Nanobody recognition of an acidic surface on a DUF7668 domain

A surface that mixes carboxylates with aromatic and aliphatic side chains poses a double problem: a binder must cover the nonpolar groups while compensating the charged ones for any water they lose. The target here, a bacterial DUF7668 domain-containing protein, presents such a site across helix, strand and loop.

Target sequence: MLCDIVRCFVEGDYALSKGVDGVDPVSSEKAQHIRDALEDYGATLVELPETTWETSVAQWTGDFWDVFVDLWTAEEGQSDLVLQGRVTESEDGARFSIHLVYVP

Starting nanobody: EVQLVESGGGLVQPGGSLTLSCAASGFTVSTYRMAWYRQAPGKKRELVAGILRSGSPYYMDSVKGRFTISRDNAKNSVYLQMNSLRAEDTAVYYCAAKGPYRDRLEPRYRYWGQGTLVTVSS

Structure prediction before any mutation:
């Protein structure tokens, strides 16, 4: 799921136009912000390595889970960029939505 | 030399509004990612809102819908409009500038102002 999302970002598909199983659609405004954030950062995003799971965090907010995953770049390895996503429960099971890509 | 000078802090009642200003010198605000951070007593400094070089803003959930970050390139300044203020917004607010990450040998450099105190109290 997360690896598939980041693979889409690496390919320049910030809207997840082909769809990723279990992931909500990304609005055009959010996709543009993700593109802007990655361009502003200026490094080359790469696919998530297995070691990224050693630093990922999930936090319960009272309504949903906030999930934070460090992104990786070719120039740096582990970058300052974070993908923040949210896991919500629905009648069809748990869903993941992209909330923000940013540097905390 | 880079300088960031915050102003506009003060004492305000819950539900009130304040506008913080950050005047930059030594660089052009549109060439740097700009952000507001805050630090409440006994807590670590936290991101509040940022604005990318493109002008695209983003907000932490605790302030989204109540705060607005903006940039005025002609005045070389960044602003934080704070509405519907709550007691938990009480903090010293800092303006920060983050340059592009270009050097793997050092952490990303940030320039900081001295801070402006916002107190939300009856």
């Amino acid at each position: 799921m997360l690896c598939d999302i980041v693979r889409c970002f690496v390919e320049g598909d910030y809207a997840l136009s082909k769809g990723v199983d279990g992931v909500d659609p990304v609005s055009s405004e959010k996709a543009q912000h993700i593109r802007d954030a990655l361009e502003d950062y200026g490094a080359t995003l790469v696919e998530l390595p297995e070691t990224t799971w050693e630093t990922s965090v999930a936090q319960w907010t009272g309504d949903f889970w906030d999930v934070f995953v460090d992104l990786w770049t070719a120039e740096e390895g582990q970058s300052d960029l974070v993908l923040q996503g949210r896991v919500t429960e629905s009648e069809d099971g748990a869903r993941f939505s992209i909330h923000l890509v940013y540097v905390p | 030399e880079v300088q960031l000078v915050e102003s506009g802090g003060g004492l305000v009642q819950p539900g009130g509004s304040l506008t913080l200003s950050c005047a930059a010198s030594g660089f052009t605000v549109s060439t740097y990612r700009m952000a507001w951070y805050r630090q409440a007593p006994g807590k670590k400094r936290e991101l509040v809102a940022g604005i990318l070089r493109s002008g695209s803003p983003y907000y932490m959930d605790s302030v989204k819908g109540r705060f607005t970050i903006s940039r005025d390139n002609a005045k070389n300044s960044v602003y934080l409009q704070m509405n519907s203020l709550r007691a938990e917004d009480t903090a010293v607010y800092y303006c920060a500038a983050k340059g592009p990450y270009r050097d793997r040998l050092e952490p990303r450099y940030r320039y900081w102002g001295q801070g402006t105190l916002v107190t939300v109290s009856s």

Residues are numbered sequentially along each chain, without an antibody numbering scheme. All structures and changes in binding are computed, and none has been verified by experiment. Each mutant is made from, and compared with, the best design so far, called the incumbent.

1. Arg33Ile, in the binder's CDR1, replaces an arginine that forms a salt bridge with Asp40 on the target helix. The variant's predicted grip on the target loosens sharply. No reliable bound structure emerges, but a branched hydrocarbon is plausibly a poor neighbour for the carboxylate.

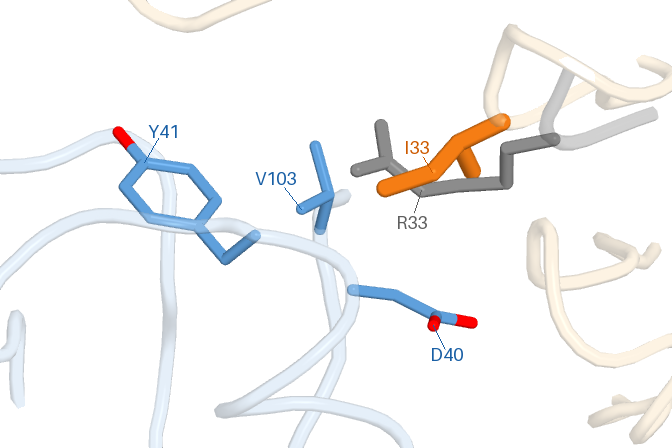
Arg33Ile is shown with the old side chain in gray, the new one in orange, and target Asp40, Tyr41 and Val103 in blue. Throughout, dashed lines are the polar contacts of just the one model drawn; a bond that most other predictions lack is treated as absent in the text.

2. Leu52Asn alters a CDR2 leucine that lies against target His33, Asp36, Ala37 and Asp40. Checked in silico, it looks like a major downgrade. The new contacts are uncertain. Asparagine is of similar size, which suggests that this helical face prefers a nonpolar cover to an amide that is costly to dehydrate.

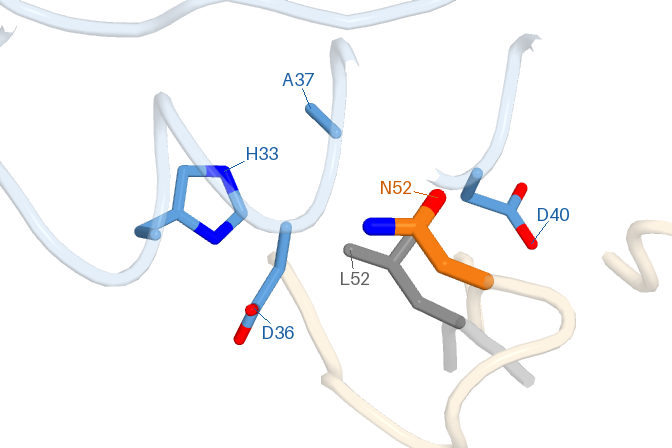
Leu52Asn is shown with target His33, Asp36, Ala37 and Asp40.

3. Arg33Asn/Arg53Glu changes both binder arginines that pair with target Asp40; Arg53, in CDR2, also shares backbone-mediated hydrogen bonds with it. The variant shows much poorer predicted binding and cannot be placed with confidence. Repulsion between glutamate and Asp40 is a likely factor, although the two substitutions cannot be separated.

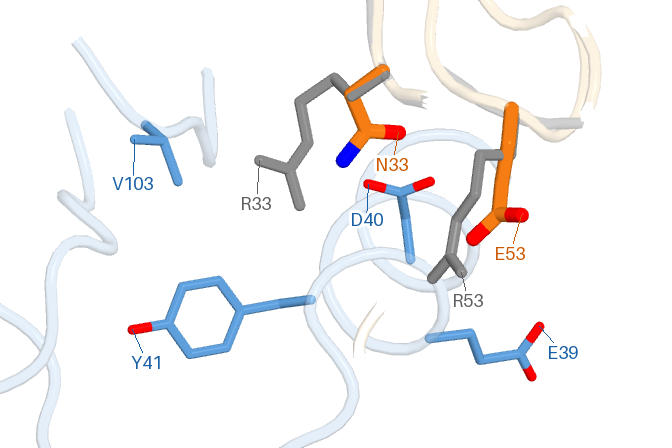
Arg33Asn/Arg53Glu is laid onto the incumbent's pose beside target Glu39, Asp40, Tyr41 and Val103.

4. Arg33Tyr puts an aromatic ring in place of the CDR1 charge that meets target Asp40. The modelled grip weakens greatly, and the binding geometry is unresolved. The bulky, rigid phenol may fit badly beside the helix despite its hydroxyl group.

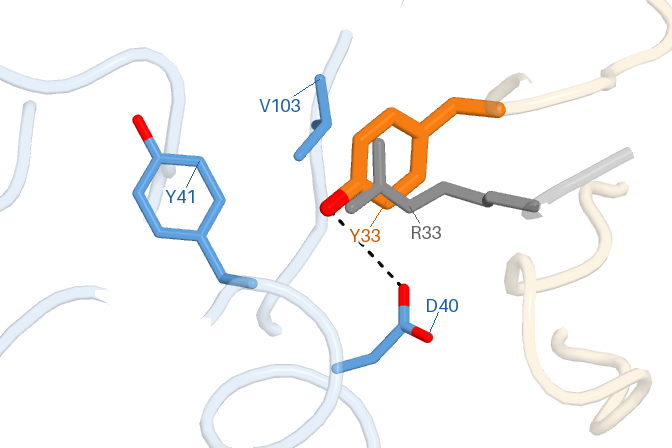
Arg33Tyr appears with target Asp40, Tyr41 and Val103.

5. Leu52Met/Tyr58His changes the helix-facing leucine and a CDR2 tyrosine that rests on target His33, Leu100 and Tyr102. In silico, the pair looks like a downgrade. No dependable pose shows why. Methionine's flexibility, histidine's smaller and more polar ring, or both may impair the packing.

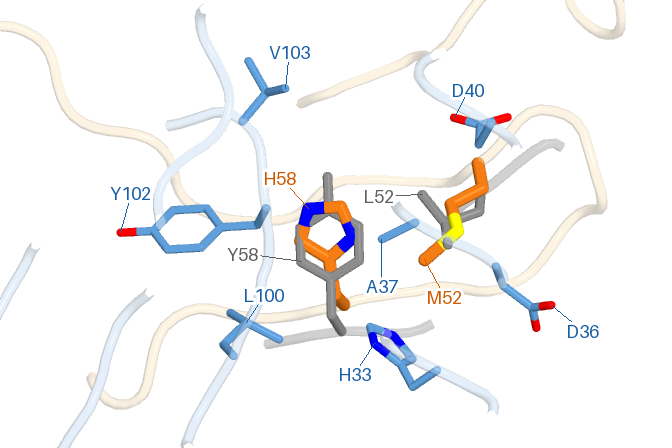
Leu52Met/Tyr58His is shown with target residues including His33, Ala37, Leu100 and Tyr102.

6. Ser54Arg lengthens a CDR2 residue that only grazes target Asp36. The mutant shows poorer computed binding, with no settled orientation. Nearby acids do not guarantee a useful salt bridge, and this position may lack room for a long side chain.

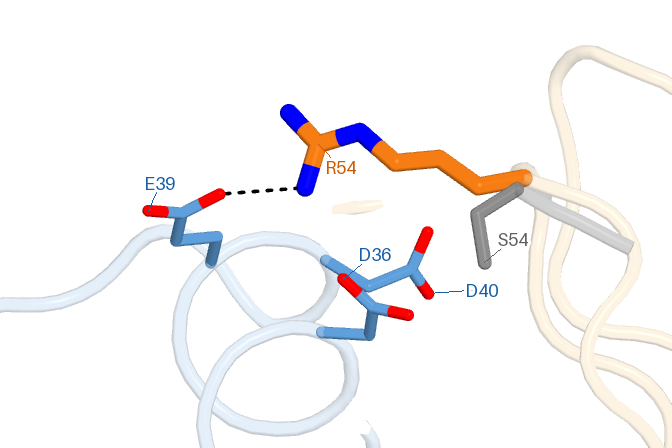
Ser54Arg is shown near target Asp36, Glu39 and Asp40.

7. Leu52Tyr/Ser56Arg replaces the leucine on the helix and a CDR2 serine that hydrogen-bonds to target His33. The predicted grip slackens severely. The complex is too uncertain to assign contacts, but enlarging two neighbouring side chains could crowd CDR2 away from the helix.

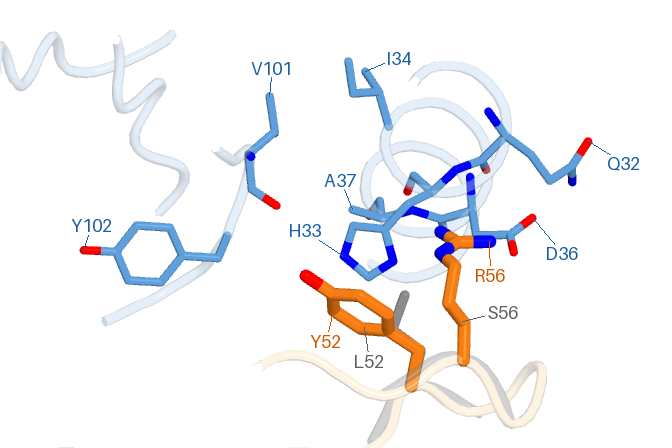
Leu52Tyr/Ser56Arg is overlaid on the incumbent's pose near target residues including His33, Asp36, Ala37 and Tyr102.

8. Arg53Asn/Arg104Tyr exchanges a partner of target Asp40 and a CDR3 arginine that contacts target Glu76 and hydrogen-bonds to the Glu75 backbone. By computation, this is a large step down, leaving no credible pose. Losing positive charge opposite two acidic patches is a reasonable explanation, with each share unknown.

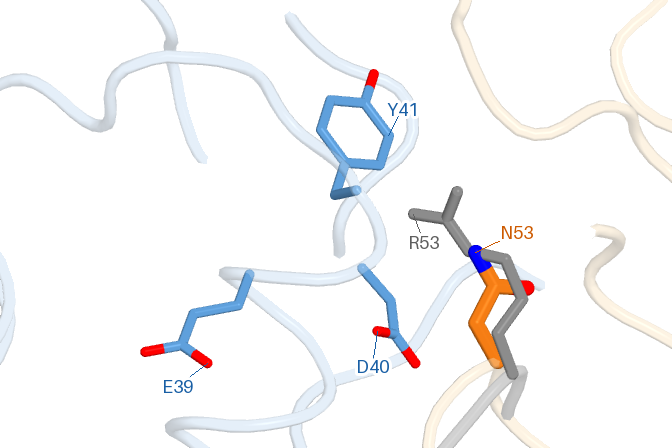
The Arg53Asn substitution is shown with target Glu39, Asp40 and Tyr41.

9. Leu52Val shortens the side chain that covers target His33, Asp36, Ala37 and Asp40. The variant shows far poorer predicted binding. Its placement is doubtful, but nonpolar character alone seems insufficient: the results with valine and asparagine together suggest a need for leucine's reach as well as its hydrophobicity.

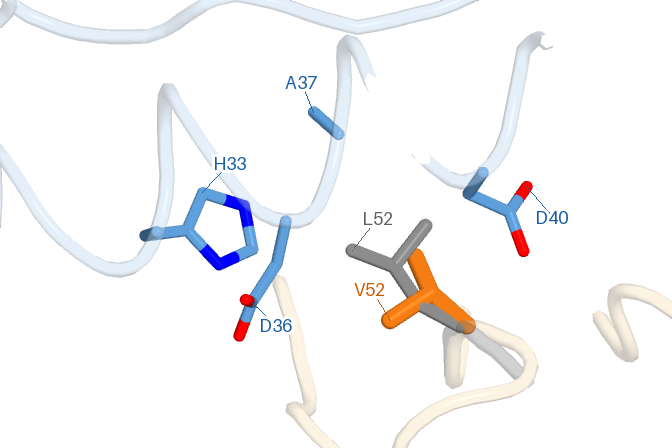
Leu52Val is laid onto the incumbent's pose against target His33, Asp36, Ala37 and Asp40.

10. Ser56Lys/Tyr101Lys replaces the serine bonded to target His33 and a CDR3 tyrosine lying against target Tyr41 and Glu76. The computed grip loosens markedly, and no clear arrangement results. Added positive charge apparently cannot make up for a short hydrogen-bonding group, a packing surface, or both.

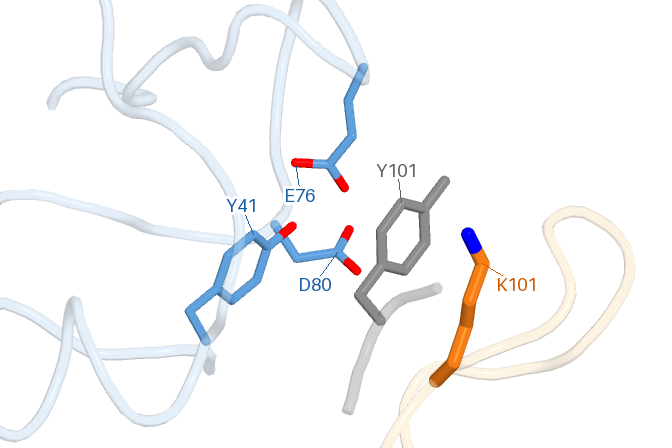
Tyr101Lys is overlaid on the incumbent's pose with target Tyr41, Glu76 and Asp80.

11. Thr31Asp introduces a carboxylate at a CDR1 position with no persistent target contact. Checked in silico, it looks like an upgrade, and it becomes the incumbent. Asp31 makes no lasting contact either. Elsewhere, binder Tyr37 gains a hydrogen bond to the backbone of target Pro104, and binder Tyr101 gains a backbone-to-backbone bond with target Tyr41, while binder Arg104 loses its bond to target Glu75. The benefit is presumably indirect, perhaps a shift in how the loops sit.

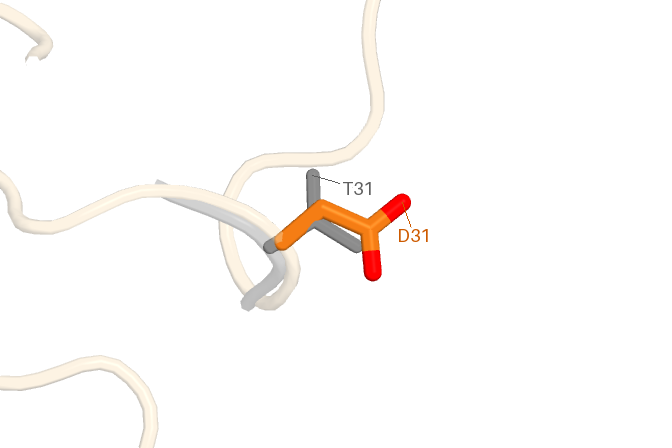
Thr31Asp is shown with no target residue close enough to draw.

12. Lys98Gln neutralizes a CDR3 lysine that bonds to the backbone of target Pro104 in the starting design but has no stable contact in the incumbent. The variant shows essentially unchanged predicted binding and is not kept. Glutamine merely brushes target Val103, so probably little is gained or lost.

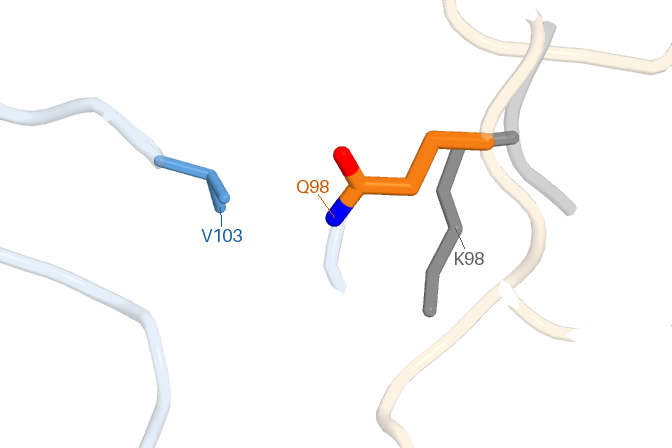
Lys98Gln is shown beside target Val103.

13. Tyr32Val/Leu105Ser reduces two side chains, in CDR1 and CDR3, neither of which consistently touches the target. The modelled grip becomes much looser, with no trustworthy pose. Direct contacts do not explain this; one or both residues may support the shape of the loops.

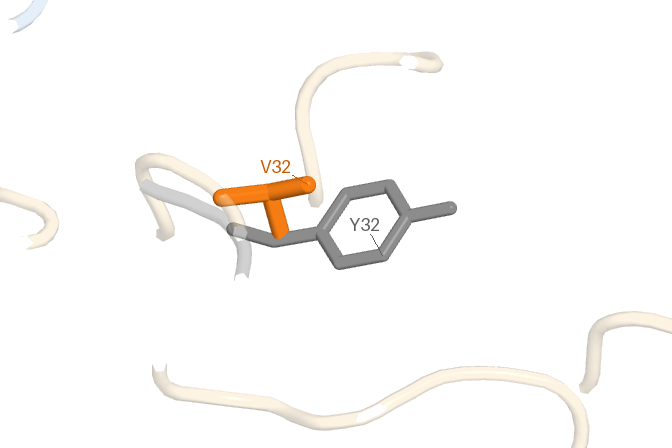
Tyr32Val is shown with no target residue within drawing range.

14. Arg53Asn, now without Arg104Tyr, replaces the arginine that engages target Asp40 through charge, packing and hydrogen bonds. In silico, it looks like a severe downgrade. Although the new geometry is undetermined, this mutant isolates the importance of Arg53, whose length and charge a short, neutral amide probably cannot supply.

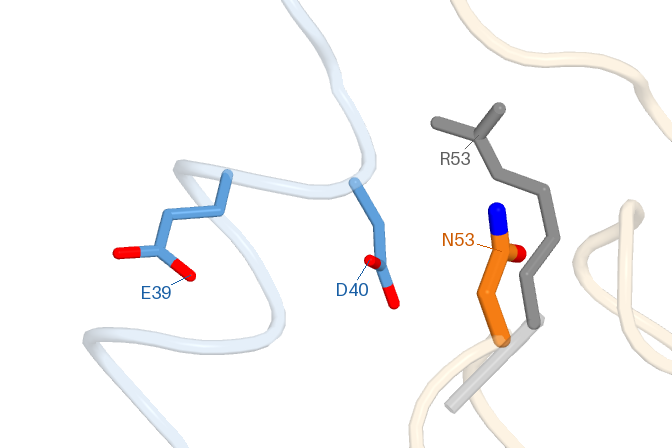
Arg53Asn appears with target Glu39 and Asp40.

15. Arg102Asn/Arg108Gly changes two CDR3 arginines: in the incumbent, the first skims target Glu76 and the second lies against target Asp80 in a salt bridge. The variant shows poorer predicted binding. Asn102 finds no regular partner, while Gly108 hydrogen-bonds to Asp80 through its backbone. That bond may not repay the lost ion pair, though either substitution could be responsible.

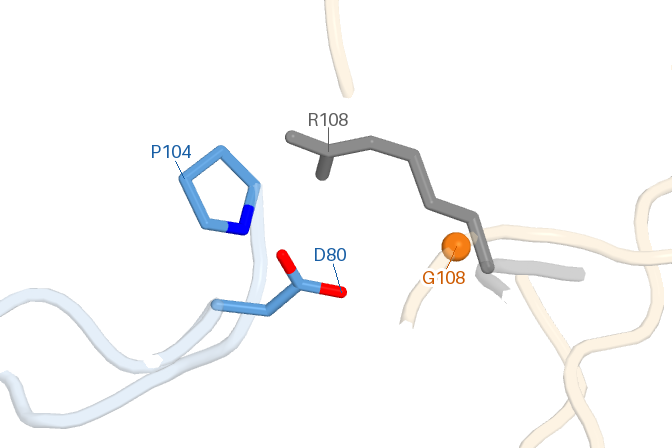
Arg108Gly is shown with target Asp80 and Pro104.

16. Ser54Gly removes the small side chain that lightly meets target Asp36. The computed grip loosens. Glycine makes only marginal contact with target Asp40, and the salt bridge from binder Arg108 to target Asp80 disappears. Since arginine also fares worse here, serine may offer a useful balance of small size, polarity and backbone restraint.

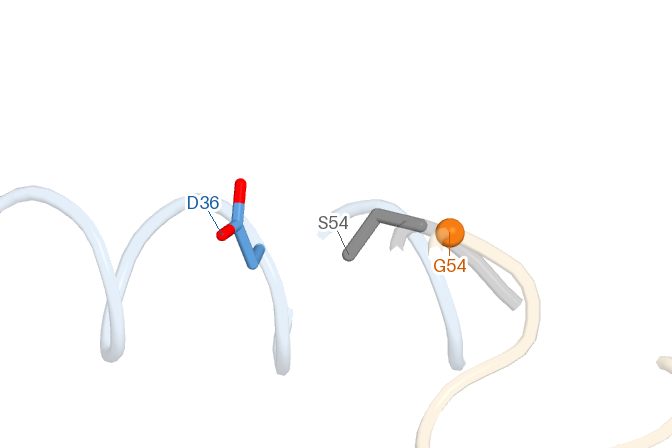
Ser54Gly is shown beside target Asp36.

17. Arg33His/Tyr101Val replaces an arginine that pairs with target Asp40 and touches Val103, and a tyrosine that spreads over target Tyr41, Gly42, Ala43, Glu75 and Glu76. Checked in silico, the pair looks like an upgrade and is carried forward. Binder His33 rests against Asp40 without a salt bridge, and Val101 keeps the backbone bond to Tyr41 while contacting Tyr41, Ala43 and Glu76. Binder Ser54 now packs against and hydrogen-bonds to target Asp36, and binder Lys98 bonds to the backbone of target Val103. The binder gives up the bonds from Tyr37 and Arg53 to the target backbone at Pro104 and Asp40, respectively, and the contact of Tyr58 with target Tyr102. Smaller side chains may let the interface settle differently, but neither substitution can be credited alone.

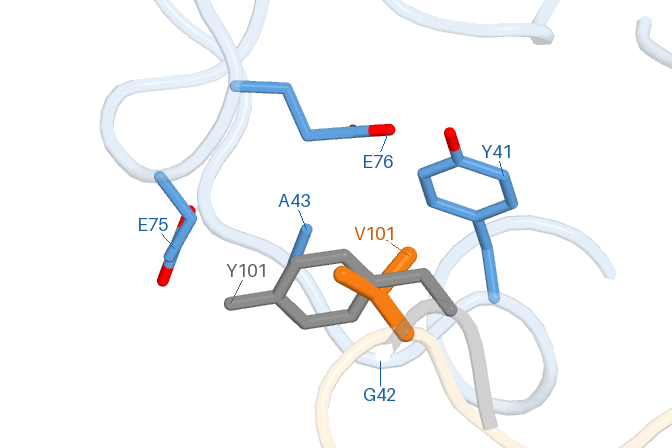
Tyr101Val is shown with target Tyr41, Gly42, Ala43, Glu75 and Glu76.

The best design overall is Thr31Asp/Arg33His/Tyr101Val. It is predicted to bind far better than the starting nanobody, with moderate confidence in the modelled interface.

Final sequence: EVQLVESGGGLVQPGGSLTLSCAASGFTVSDYHMAWYRQAPGKKRELVAGILRSGSPYYMDSVKGRFTISRDNAKNSVYLQMNSLRAEDTAVYYCAAKGPVRDRLEPRYRYWGQGTLVTVSS

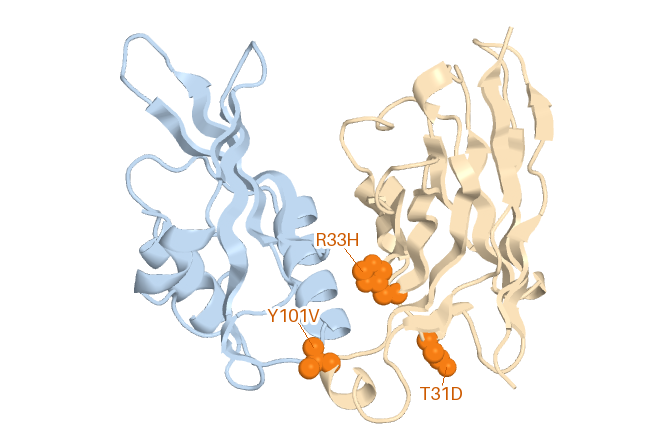
The whole final complex is shown with the target in pale blue, the binder in pale orange and the side chains that differ from the start as orange spheres.

The predictions favor a binder whose CDR2 fits closely against the target helix. That means leucine at 52 over target His33, Asp36, Ala37 and Asp40, arginine at 53 to pair with Asp40, and serine at 54 beside Asp36. Binder Ser56 and Tyr58, which meet target His33, are reasonable to retain, although they are changed only in combination. Framework Leu47 and Met60 cover target Tyr102, and framework Asp61 pairs with target Arg86 while lying near the like charge of Asp66; these positions are untested.

In CDR3, the favored design has a hydrophobic side chain at 101, with its backbone bonded to target Tyr41, and arginine at 104 in a salt bridge with target Glu76. Valine at 101 is favored together with histidine at binder position 33, so a salt bridge from 33 is dispensable in that setting. Aspartate at 31 helps without steady contact.

The predictions disfavor isoleucine or tyrosine at binder position 33, a shorter or polar residue at 52, loss of arginine at 53, and arginine or glycine at 54. They also argue against trimming Tyr32 and Leu105 together, or Arg102 and Arg108 together. Acidic as this target is, every mutant that adds a lysine or arginine has weaker predicted binding, so positive charge appears useful only where the side chain also fits.